# Designing a minibinder against a Eubacteriales prohead protease

Target, a prohead protease from Eubacteriales (possibly one domain of it): MISQLKKDLNDETITSICNKIFYYIKPEQEKADTYIEYRILTERESDFAGNKNLTETYYLQVDIFSYGNYKKLAQTVKNTLKSKGYISLSTDGDLYEEDTKLYHKIMRFSYKKFI

Starting binder: SPENEAVVAEFAAFLQQFPSLSDADKAELVRIQRKALARVQRDPDDKEAAKQMRRDARALFRRHGLKPPPGIHSSSEMGSKLFVRMLDLREARQ

In silico complex, binder last:
């Protein structure tokens, strides 16, 4: 699943706006005014036929950090992933750190895979 | 709830990787998460629990003149674990 999420986030629609895309935690040596972090939160068995699940549901998180305007990037990430079969989940809203002027958008998705 | 304390224990262990946080600041972050977990235990559909938890954590960092450590900031670890707990609680209602 994580390799697929990496590939889908590196779609040209996203990388044309932001090509700083990191698994889990951006390394400190990487400098970026706008960047994306992604991870798997959990995996659940789903769609049972008797005792055997037919699918697995992955719950994913995509974080956007920016010192500037992140809203176009966030909408682009959401639309691109939805077009690739991800389901957008409710978010916690935007976080703004006034002292550092860093915006942090938390986005969550689910993705179902057939076994 | 034992399940909430298990989530708290995981978060407390996660915080040990940040020596720049004092023991007092780590304890306060744990308390903030525990409060949010109690809220979602009472109502798994509480949309404000995660938002308030993030505001409380941000206020702690501001009061102490601290930058959030990269791991806690980038992972939103408090929020991620709360979200997974909310999934578990909703599944248990079904």
């Amino acid at each position: 699943m994580i390799s697929q999420l990496k590939k889908d986030l590196n779609d040209e629609t996203i990388t044309s706006i932001c090509n700083k895309i990191f698994y889990y935690i951006k390394p400190e040596q990487e400098k970026a005014d706008t960047y994306i972090e992604y991870r798997i939160l959990t995996e659940r068995e789903s769609d049972f036929a008797g005792n055997k699940n037919l699918t697995e549901t992955y719950y994913l998180q995509v974080d956007i950090f920016s010192y500037g305007n992140y809203k176009k990037l966030a909408q682009t990430v959401k639309n691109t992933l939805k077009s690739k079969g991800y389901i957008s989940l409710s978010t916690d809203g935007d976080l703004y750190e006034e002292d550092t002027k860093l915006y942090h958008k938390i986005m969550r998705f689910s993705y179902k895979k057939f076994i | 709830s034992p399940e909430n304390e298990a989530v708290v224990a995981e978060f407390a262990a996660f915080l040990q990787q940040f020596p720049s946080l004092s023991d007092a600041d780590k304890a306060e972050l744990v308390r903030i998460q525990r409060k949010a977990l109690a809220r979602v235990q009472r109502d798994p559909d509480d949309k404000e629990a995660a938002k308030q938890m993030r505001r409380d954590a941000r206020a702690l960092f501001r009061r102490h003149g601290l930058k959030p450590p990269p791991g806690i900031h980038s992972s939103s670890e408090m929020g991620s674990k709360l979200f997974v707990r909310m999934l578990d609680l909703r599944e248990a209602r079904q």

Every structure and binding verdict here comes from computation, not from experiment.

## Variant 1

In the binder, loop residue Lys47 has no lasting partner, Gly71 grazes target Ile25, and Ser76 brushes target Gln61, Asp63, His104 and Ile106. What does Lys47Ser/Gly71Phe/Ser76Thr do?

It is predicted to stabilize the complex and becomes the parent sequence. Thr76 rests against target His104 and Phe71 grazes target Glu97, although binder Arg54 loses its contacts with target Gly93 and Ile106. Threonine's extra methyl may improve packing, and replacing glycine may steady helix 4, but neither effect is isolated.

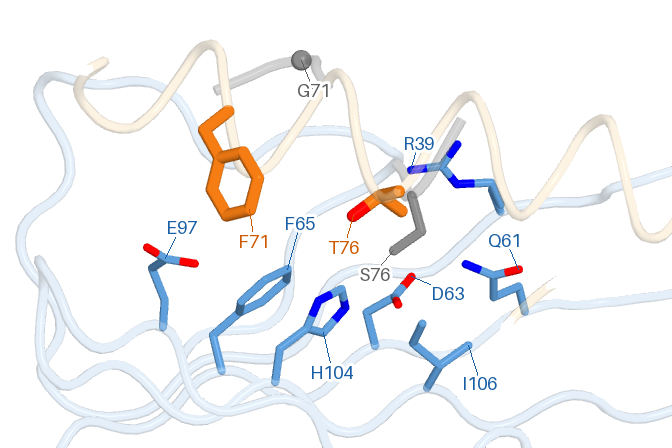
Ser76Thr and Gly71Phe near target His104 and Glu97, with old side chains gray, new ones orange and target residues blue. In every panel, a dashed line is a polar contact in that particular model; some don't hold up in repeat predictions, and the text doesn't count them.

## Variant 2

Binder Arg54 lies against target Leu95, Phe71 grazes target Glu97, and Phe83 nestles among target Leu41, Tyr59 and Arg108. How does Arg54Trp/Phe71Arg/Phe83Ala fare?

By the model, it is far less likely to bind. No reliable placement emerges, so the new contacts are unknown. Removing the Phe83 ring from a largely hydrophobic patch is one plausible cause.

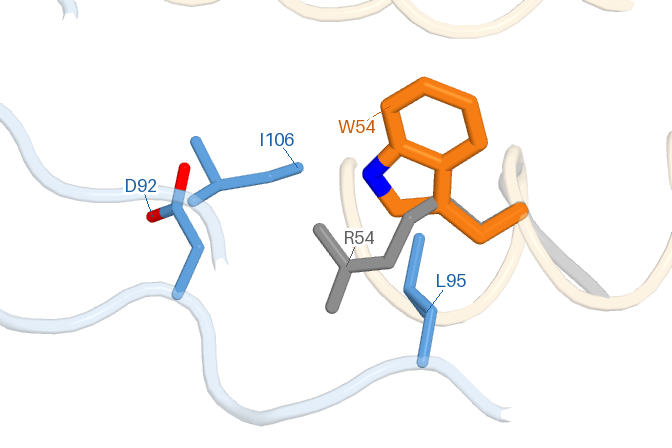
Arg54Trp overlaid on the parent's pose, near target Asp92, Leu95 and Ile106.

## Variant 3

Target Tyr24 brushes binder Phe14 and hydrogen-bonds to binder Glu77, while target Arg39 and Arg44 form salt bridges with binder Glu77 and Asp88, respectively. What follows from Phe14Ala/Glu77Asp/Asp88Ser?

A large destabilization is predicted. The binder shifts, and its Thr76 leaves target His104. Asp77 retains target Arg39 but not Tyr24, and Ser88 offers target Arg44 only a hydrogen bond. Weaker polar anchoring or a cavity left by Ala14 could be responsible.

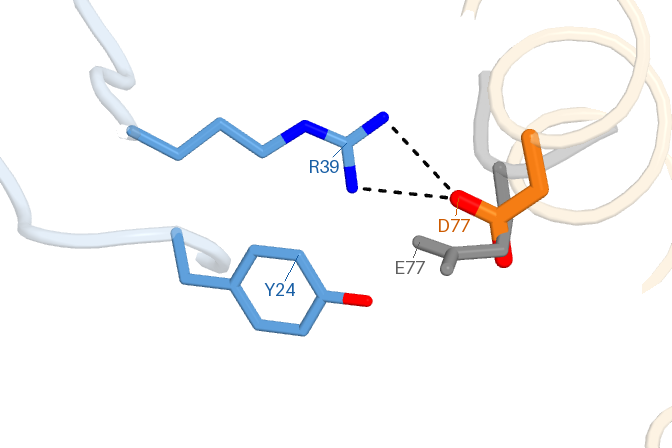
Glu77Asp beside target Tyr24 and Arg39.

## Variant 4

Binder Arg54 contacts target Leu95, Arg62 skims target Glu98 and Asp99, and Glu91 lies along target Arg44 in a salt bridge. What is the effect of Arg54Lys/Arg62Lys/Glu91Asp?

The model rates this variant less likely to bind. The lysines make broadly similar contacts, while Asp91 keeps the bridge but loses the packing. Side-chain reach may therefore matter even when charge is conserved.

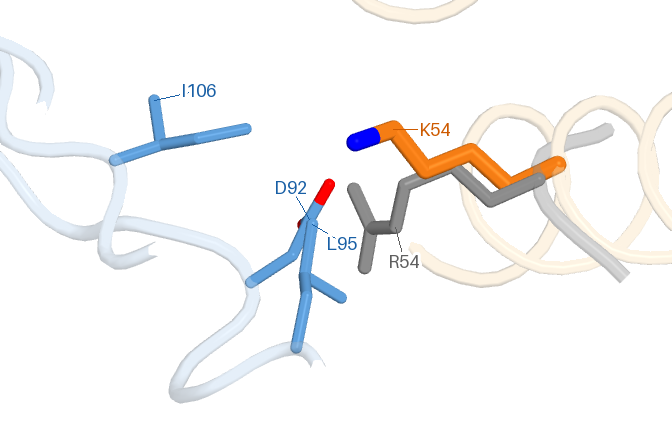
Arg54Lys near target Asp92, Leu95 and Ile106.

## Variant 5

Binder Arg54 meets target Leu95, Thr76 meets target His104, and Glu77 engages target Tyr24 and Arg39. How does Arg54Met/Thr76Tyr/Glu77Phe compare with the parent sequence?

It is predicted to destabilize the complex greatly. Tyr76 trades target His104 for Tyr24, Arg39 and Asp63, Met54 only skims target Leu95, and Phe77 finds no lasting partner. The tyrosine's new contacts apparently cannot offset the combined losses.

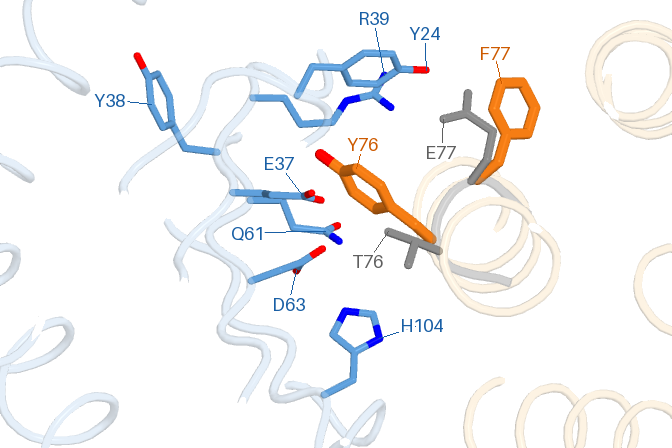
Thr76Tyr and Glu77Phe among target Tyr24, Arg39, Asp63 and His104.

## Variant 6

Binder Arg58 forms a salt bridge with target Glu97, and Val84 sits against target Leu41 and Thr42. What happens with Arg58Phe/Val84Tyr?

Binding becomes much less likely, by the model, which cannot settle on a docked arrangement. The lost charge pair, or a bulky tyrosine crowding the target strand, could explain this.

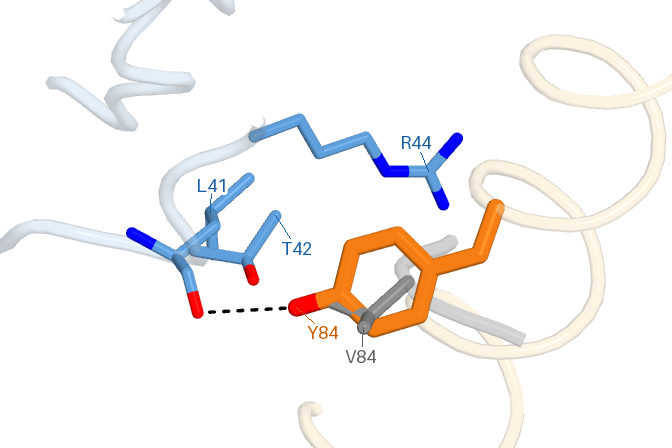
Val84Tyr near target Leu41, Thr42 and Arg44.

## Variant 7

Binder Arg54 touches target Leu95, Thr76 touches target His104, and Val84 touches target Leu41 and Thr42. Where does Arg54Asn/Thr76His/Val84Leu lead?

The complex is predicted to be strongly destabilized. Asn54 and Leu84 keep the same partners, but His76 leaves target His104 to hydrogen-bond with target Gln61 and Asp63. Binder Glu77 also loses its bond to target Tyr24. A ring may fit poorly at position 76, and new hydrogen bonds need not repay the cost of displacing water.

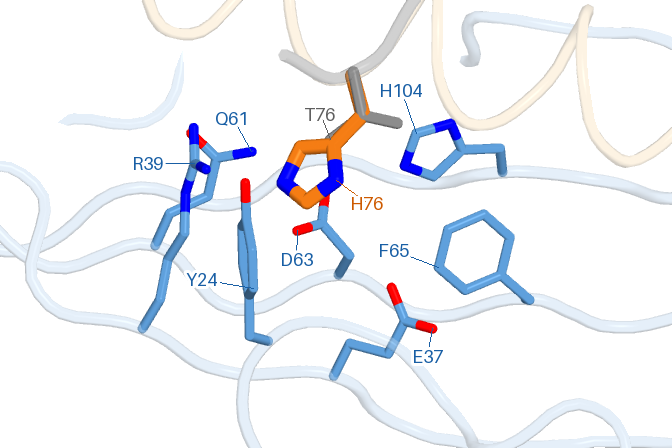
Thr76His among target Gln61, Asp63 and His104.

## Variant 8

Binder Glu77 engages target Tyr24 and Arg39, and one helical turn along, Ser80 hydrogen-bonds to target Gln61. What does Glu77Asp/Ser80Phe bring?

This pair is far less likely to bind, by the model, and yields no trustworthy structure of the complex. Phenylalanine cannot replace serine's hydrogen bond and may crowd a polar site, while the shorter acid could add to the cost.

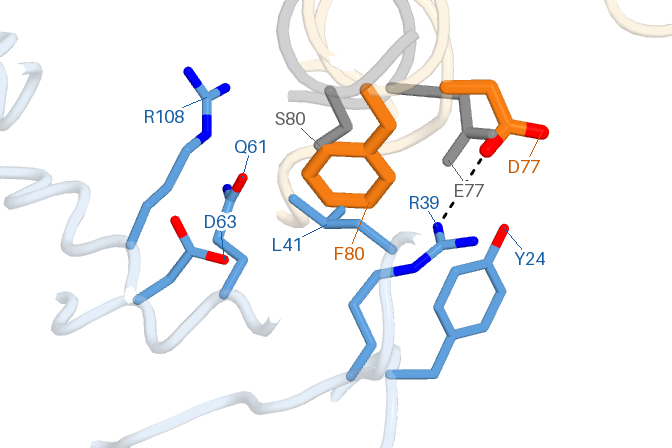
Ser80Phe and Glu77Asp near target Tyr24, Arg39 and Gln61.

## Variant 9

With binder His73 against target Ile25 and binder Ser80 bonded to target Gln61, how does His73Leu/Ser80Tyr perform?

It is predicted to destabilize the complex severely. Leu73 still meets target Ile25, and Tyr80 spreads over target Arg39, Leu41 and Gln61, hydrogen-bonding to target Asp63. However, binder Thr76 and Glu91 lose their packing against target His104 and Arg44, suggesting that the large ring disturbs the seating of helix 4.

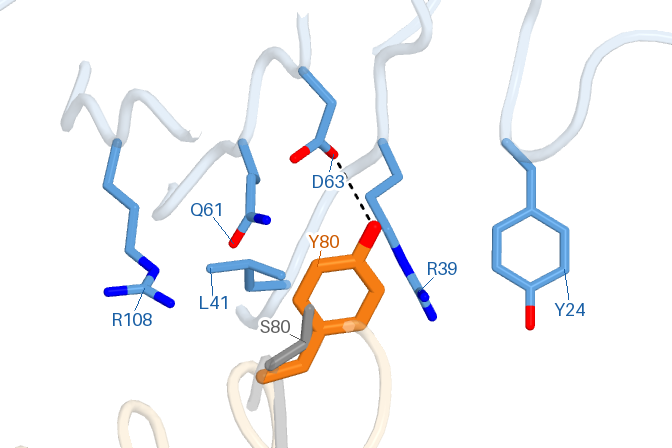
Ser80Tyr among target Arg39, Leu41, Gln61 and Asp63.

## Variant 10

Binder Pro69 grazes target Glu28, and His73 leans on target Ile25. What comes of Pro69Met/His73Arg?

By the model, this variant is more likely to bind, and it becomes the parent sequence. Arg73 keeps target Ile25 and adds a salt bridge to target Glu37, while Met69 brushes target Tyr35 and Leu102. Binder Phe83 gains target Leu89, though binder Glu77 and Val84 lose target Tyr24 and Leu41, respectively. The new charge pair is a plausible reason, but replacing proline may also contribute.

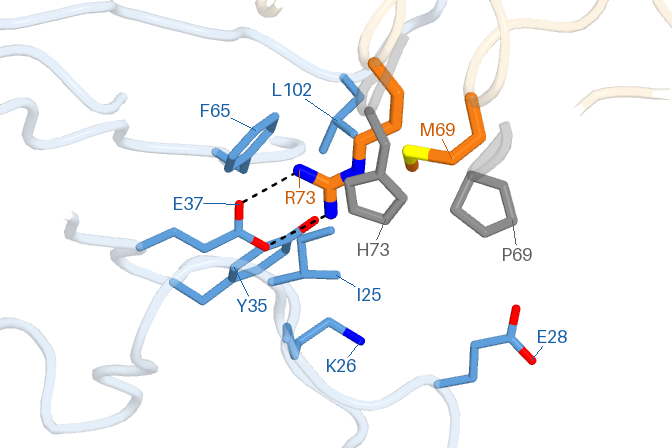
His73Arg and Pro69Met near target Ile25, Tyr35, Glu37 and Leu102.

## Variant 11

Binder Lys51 lies against target Asp92, Glu77 pairs with target Arg39, and Phe83 contacts target Leu41, Tyr59, Leu89 and Arg108. How does Lys51Arg/Glu77Phe/Phe83Tyr fare?

Together, the substitutions are predicted to destabilize the complex. Arg51 only skims target Asp92, Phe77 gives up the salt bridge, and Tyr83 loses target Tyr59 and Leu89. Several modest losses may be adding up.

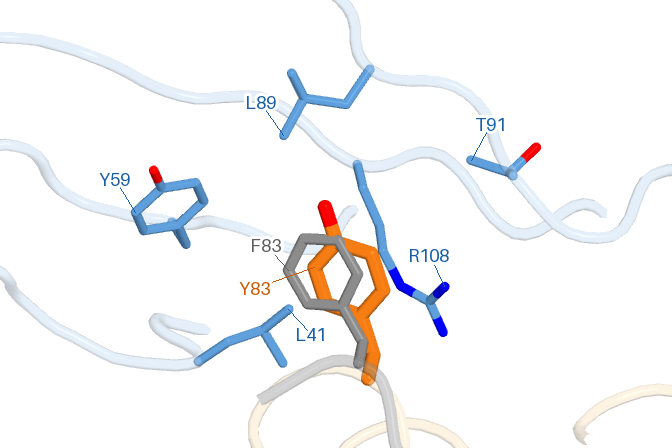
Phe83Tyr among target Leu41, Tyr59, Leu89 and Arg108.

## Variant 12

Binder Glu48 and Arg55, in helix 3, have no persistent target partners, whereas Glu77 pairs with target Arg39. What does Glu48Ala/Arg55Ala/Glu77Phe do?

Predicted stability is about the same, and the parent sequence is kept. Phe77 merely grazes target Tyr24, while binder Val84 regains target Leu41 and binder Phe83 loses target Leu89. The salt bridge at position 77 seems dispensable in this setting.

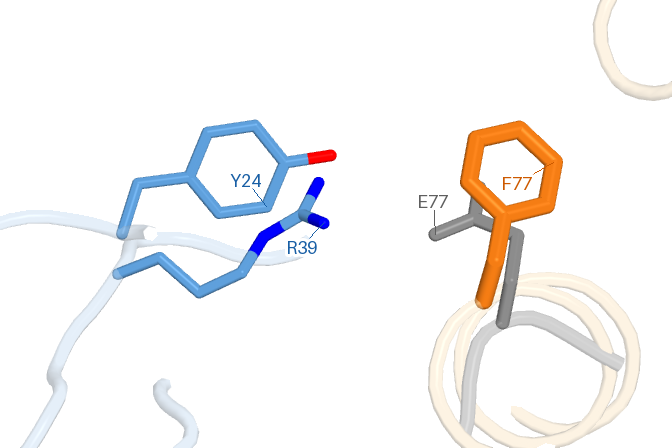
Glu77Phe beside target Tyr24 and Arg39.

## Variant 13

Neither Phe11 in binder helix 1 nor Ser74 in helix 4 consistently touches the target. What is the effect of Phe11Leu/Ser74Ile?

The model finds it about as likely to bind, and it is not carried forward. Binder Pro68 gains contact with target Asp99, but both new side chains stay off the interface, probably explaining the tolerance.

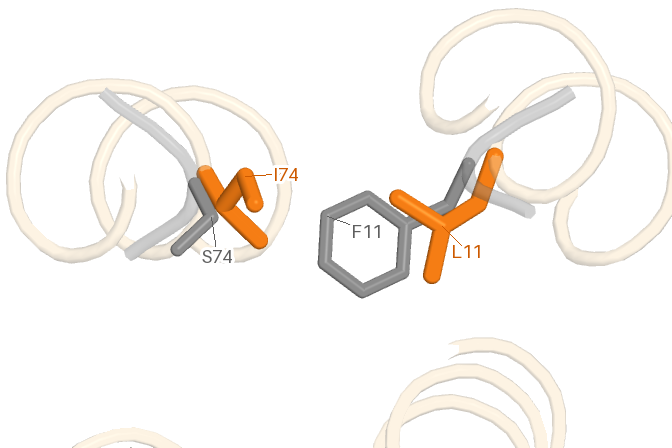
Phe11Leu and Ser74Ile, with no target residue close enough to draw.

## Variant 14

Binder Glu48 has no regular target partner, while Arg62 and Asp88 form salt bridges with target Asp99 and Arg44, respectively. What follows from Glu48Ala/Arg62Lys/Asp88Glu?

The predicted stability hardly moves, so the parent sequence stands. Lys62 switches to target Glu98, and Glu88 retains target Arg44. Complementary charge appears to matter more than exact shape at these sites.

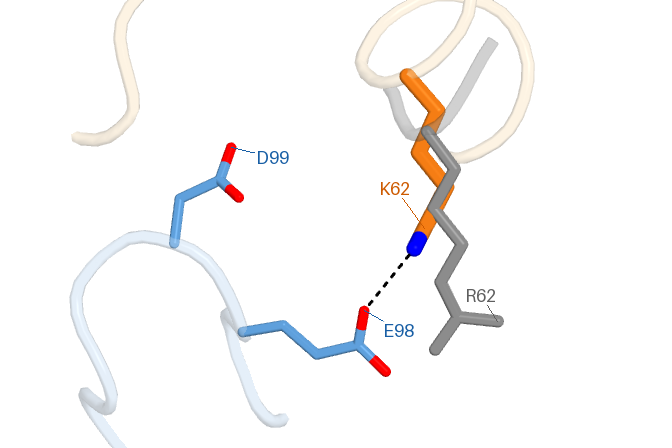
Arg62Lys beside target Glu98 and Asp99.

## Variant 15

Binder Arg62 pairs with target Asp99, and Phe83 sits among target Leu41, Tyr59, Leu89 and Arg108. What happens with Arg62Lys/Phe83Thr?

This variant is predicted to destabilize the complex sharply. Thr83 reaches only target Arg108, and Lys62 just brushes target Asp99. Because Arg62Lys is tolerated in variant 14, losing the aromatic ring is the likelier cause, although here the lysine also lacks a salt bridge.

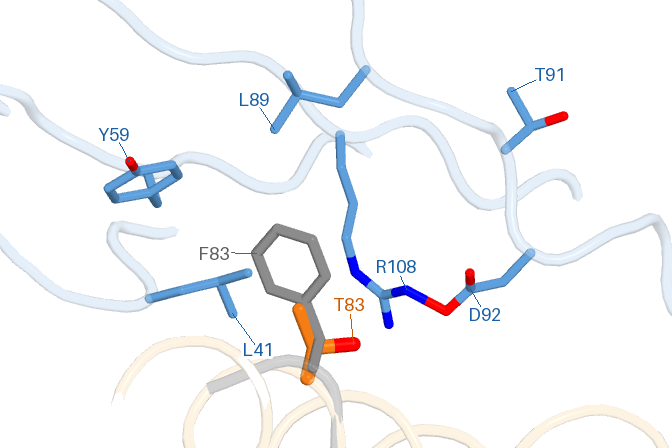
Phe83Thr near target Leu41, Tyr59, Leu89 and Arg108.

## Variant 16

Binder Phe11 and loop residue Ser20 lie off the interface, while Phe83 meets target Leu41, Tyr59, Leu89 and Arg108. How does Phe11Leu/Ser20Gly/Phe83Tyr compare?

Binding is about equally likely, by the model, and the parent sequence remains. Tyr83 holds only target Leu41 and Arg108, but binder Glu77 and Val84 recover target Tyr24 and Leu41. Tyrosine seemingly preserves enough ring packing, which suggests that variant 11 suffers from Lys51Arg or from its combination of changes.

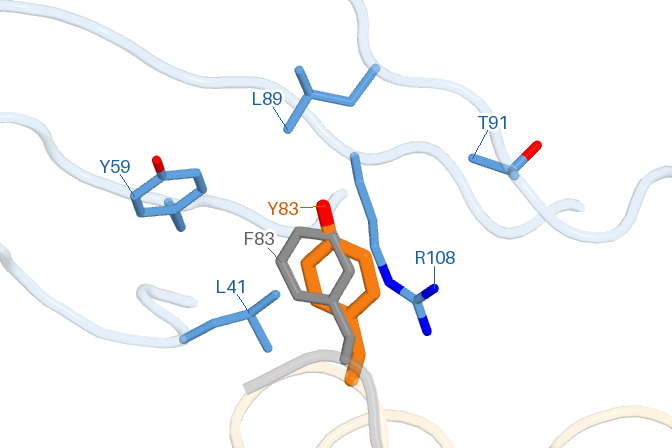
Phe83Tyr beside target Leu41, Tyr59, Leu89 and Arg108.

## Variant 17

Binder Ser47 has no lasting partner, Arg73 engages target Ile25 and Glu37, and Thr76 touches target His104. Where does Ser47Pro/Arg73Val/Thr76Gln lead?

The prediction is a less stable complex. Val73 keeps target Ile25 but loses the salt bridge, while Gln76 retains target His104 and hydrogen-bonds to target Glu37 and Asp63. These bonds may not make up for the charge pair, though the proline could also play a part.

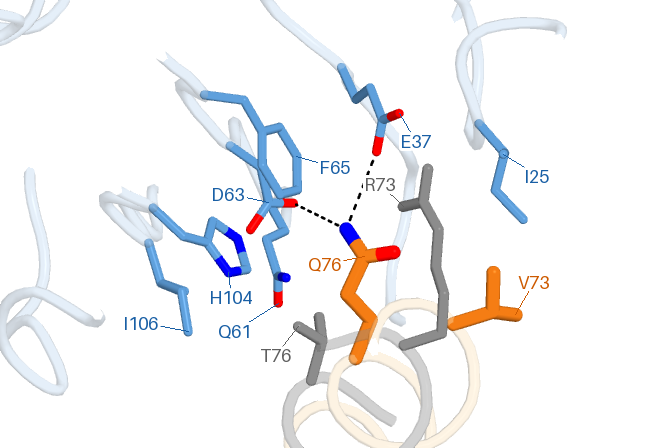
Thr76Gln and Arg73Val among target Ile25, Glu37, Asp63 and His104.

## Variant 18

Ala38 in binder helix 2 and His64 in helix 3 make no sustained contact with the target. What does Ala38Arg/His64Gln do?

It is predicted to leave stability essentially unchanged and is not adopted. Neither new residue engages the target. Small shifts elsewhere, including a bridge from binder Arg62 to target Glu98, appear to have little net effect.

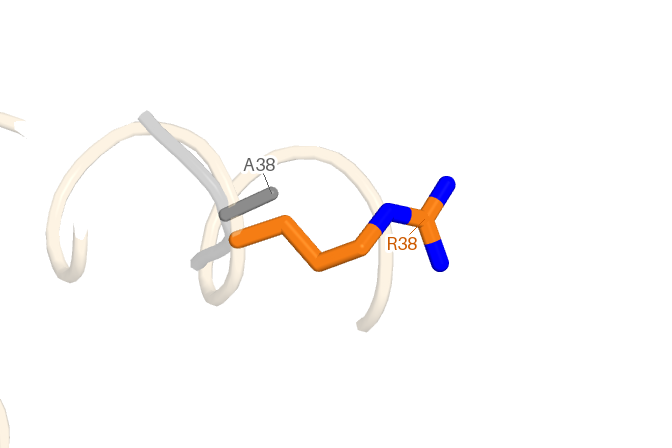
Ala38Arg, with no target residue near enough to show.

## What the target wants from a binder

The best design by prediction is variant 10, which carries Lys47Ser/Pro69Met/Gly71Phe/His73Arg/Ser76Thr relative to the start.

Final binder: SPENEAVVAEFAAFLQQFPSLSDADKAELVRIQRKALARVQRDPDDSEAAKQMRRDARALFRRHGLKPMPFIRSSTEMGSKLFVRMLDLREARQ

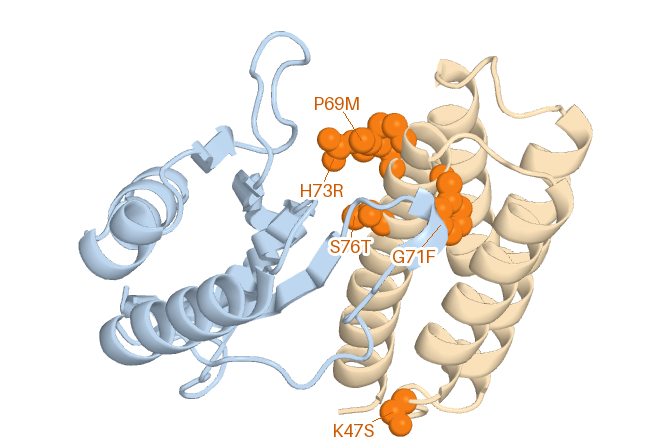
The final complex, with the target pale blue, the binder pale orange and side chains that differ from the start as orange spheres.

The predictions favor binder helix 4 lying across the target's strands. It wants an aromatic ring at position 83, against target Leu41 and Arg108, with phenylalanine also reaching target Tyr59 and Leu89. Binder Ile72, Val84 and Leu87 extend the packing to target Phe65, Thr42 and Tyr59. Small polar residues suit the middle of the interface, with binder Thr76 at target His104 and binder Ser80 at target Gln61.

Around this core, the predictions favor complementary charge: arginine at binder position 73 for target Glu37, and acids at 88 and 91 for target Arg44. Helix 3 offers basic residues at 58 and 62 to the acidic target stretch from Glu97 to Asp99, while its Lys51 and Arg54 cover target Asp92 and Leu95. Binder Glu77 pairs with target Arg39 but can be replaced in at least one setting.

The main things to avoid are a small side chain at binder position 83 and rings at 76 or 80, even when they add contacts. Every variant replacing binder Arg54 or Val84, or shortening Glu77 to aspartate, is also predicted to bind less well. Because the substitutions always come in groups, each of these preferences remains an inference.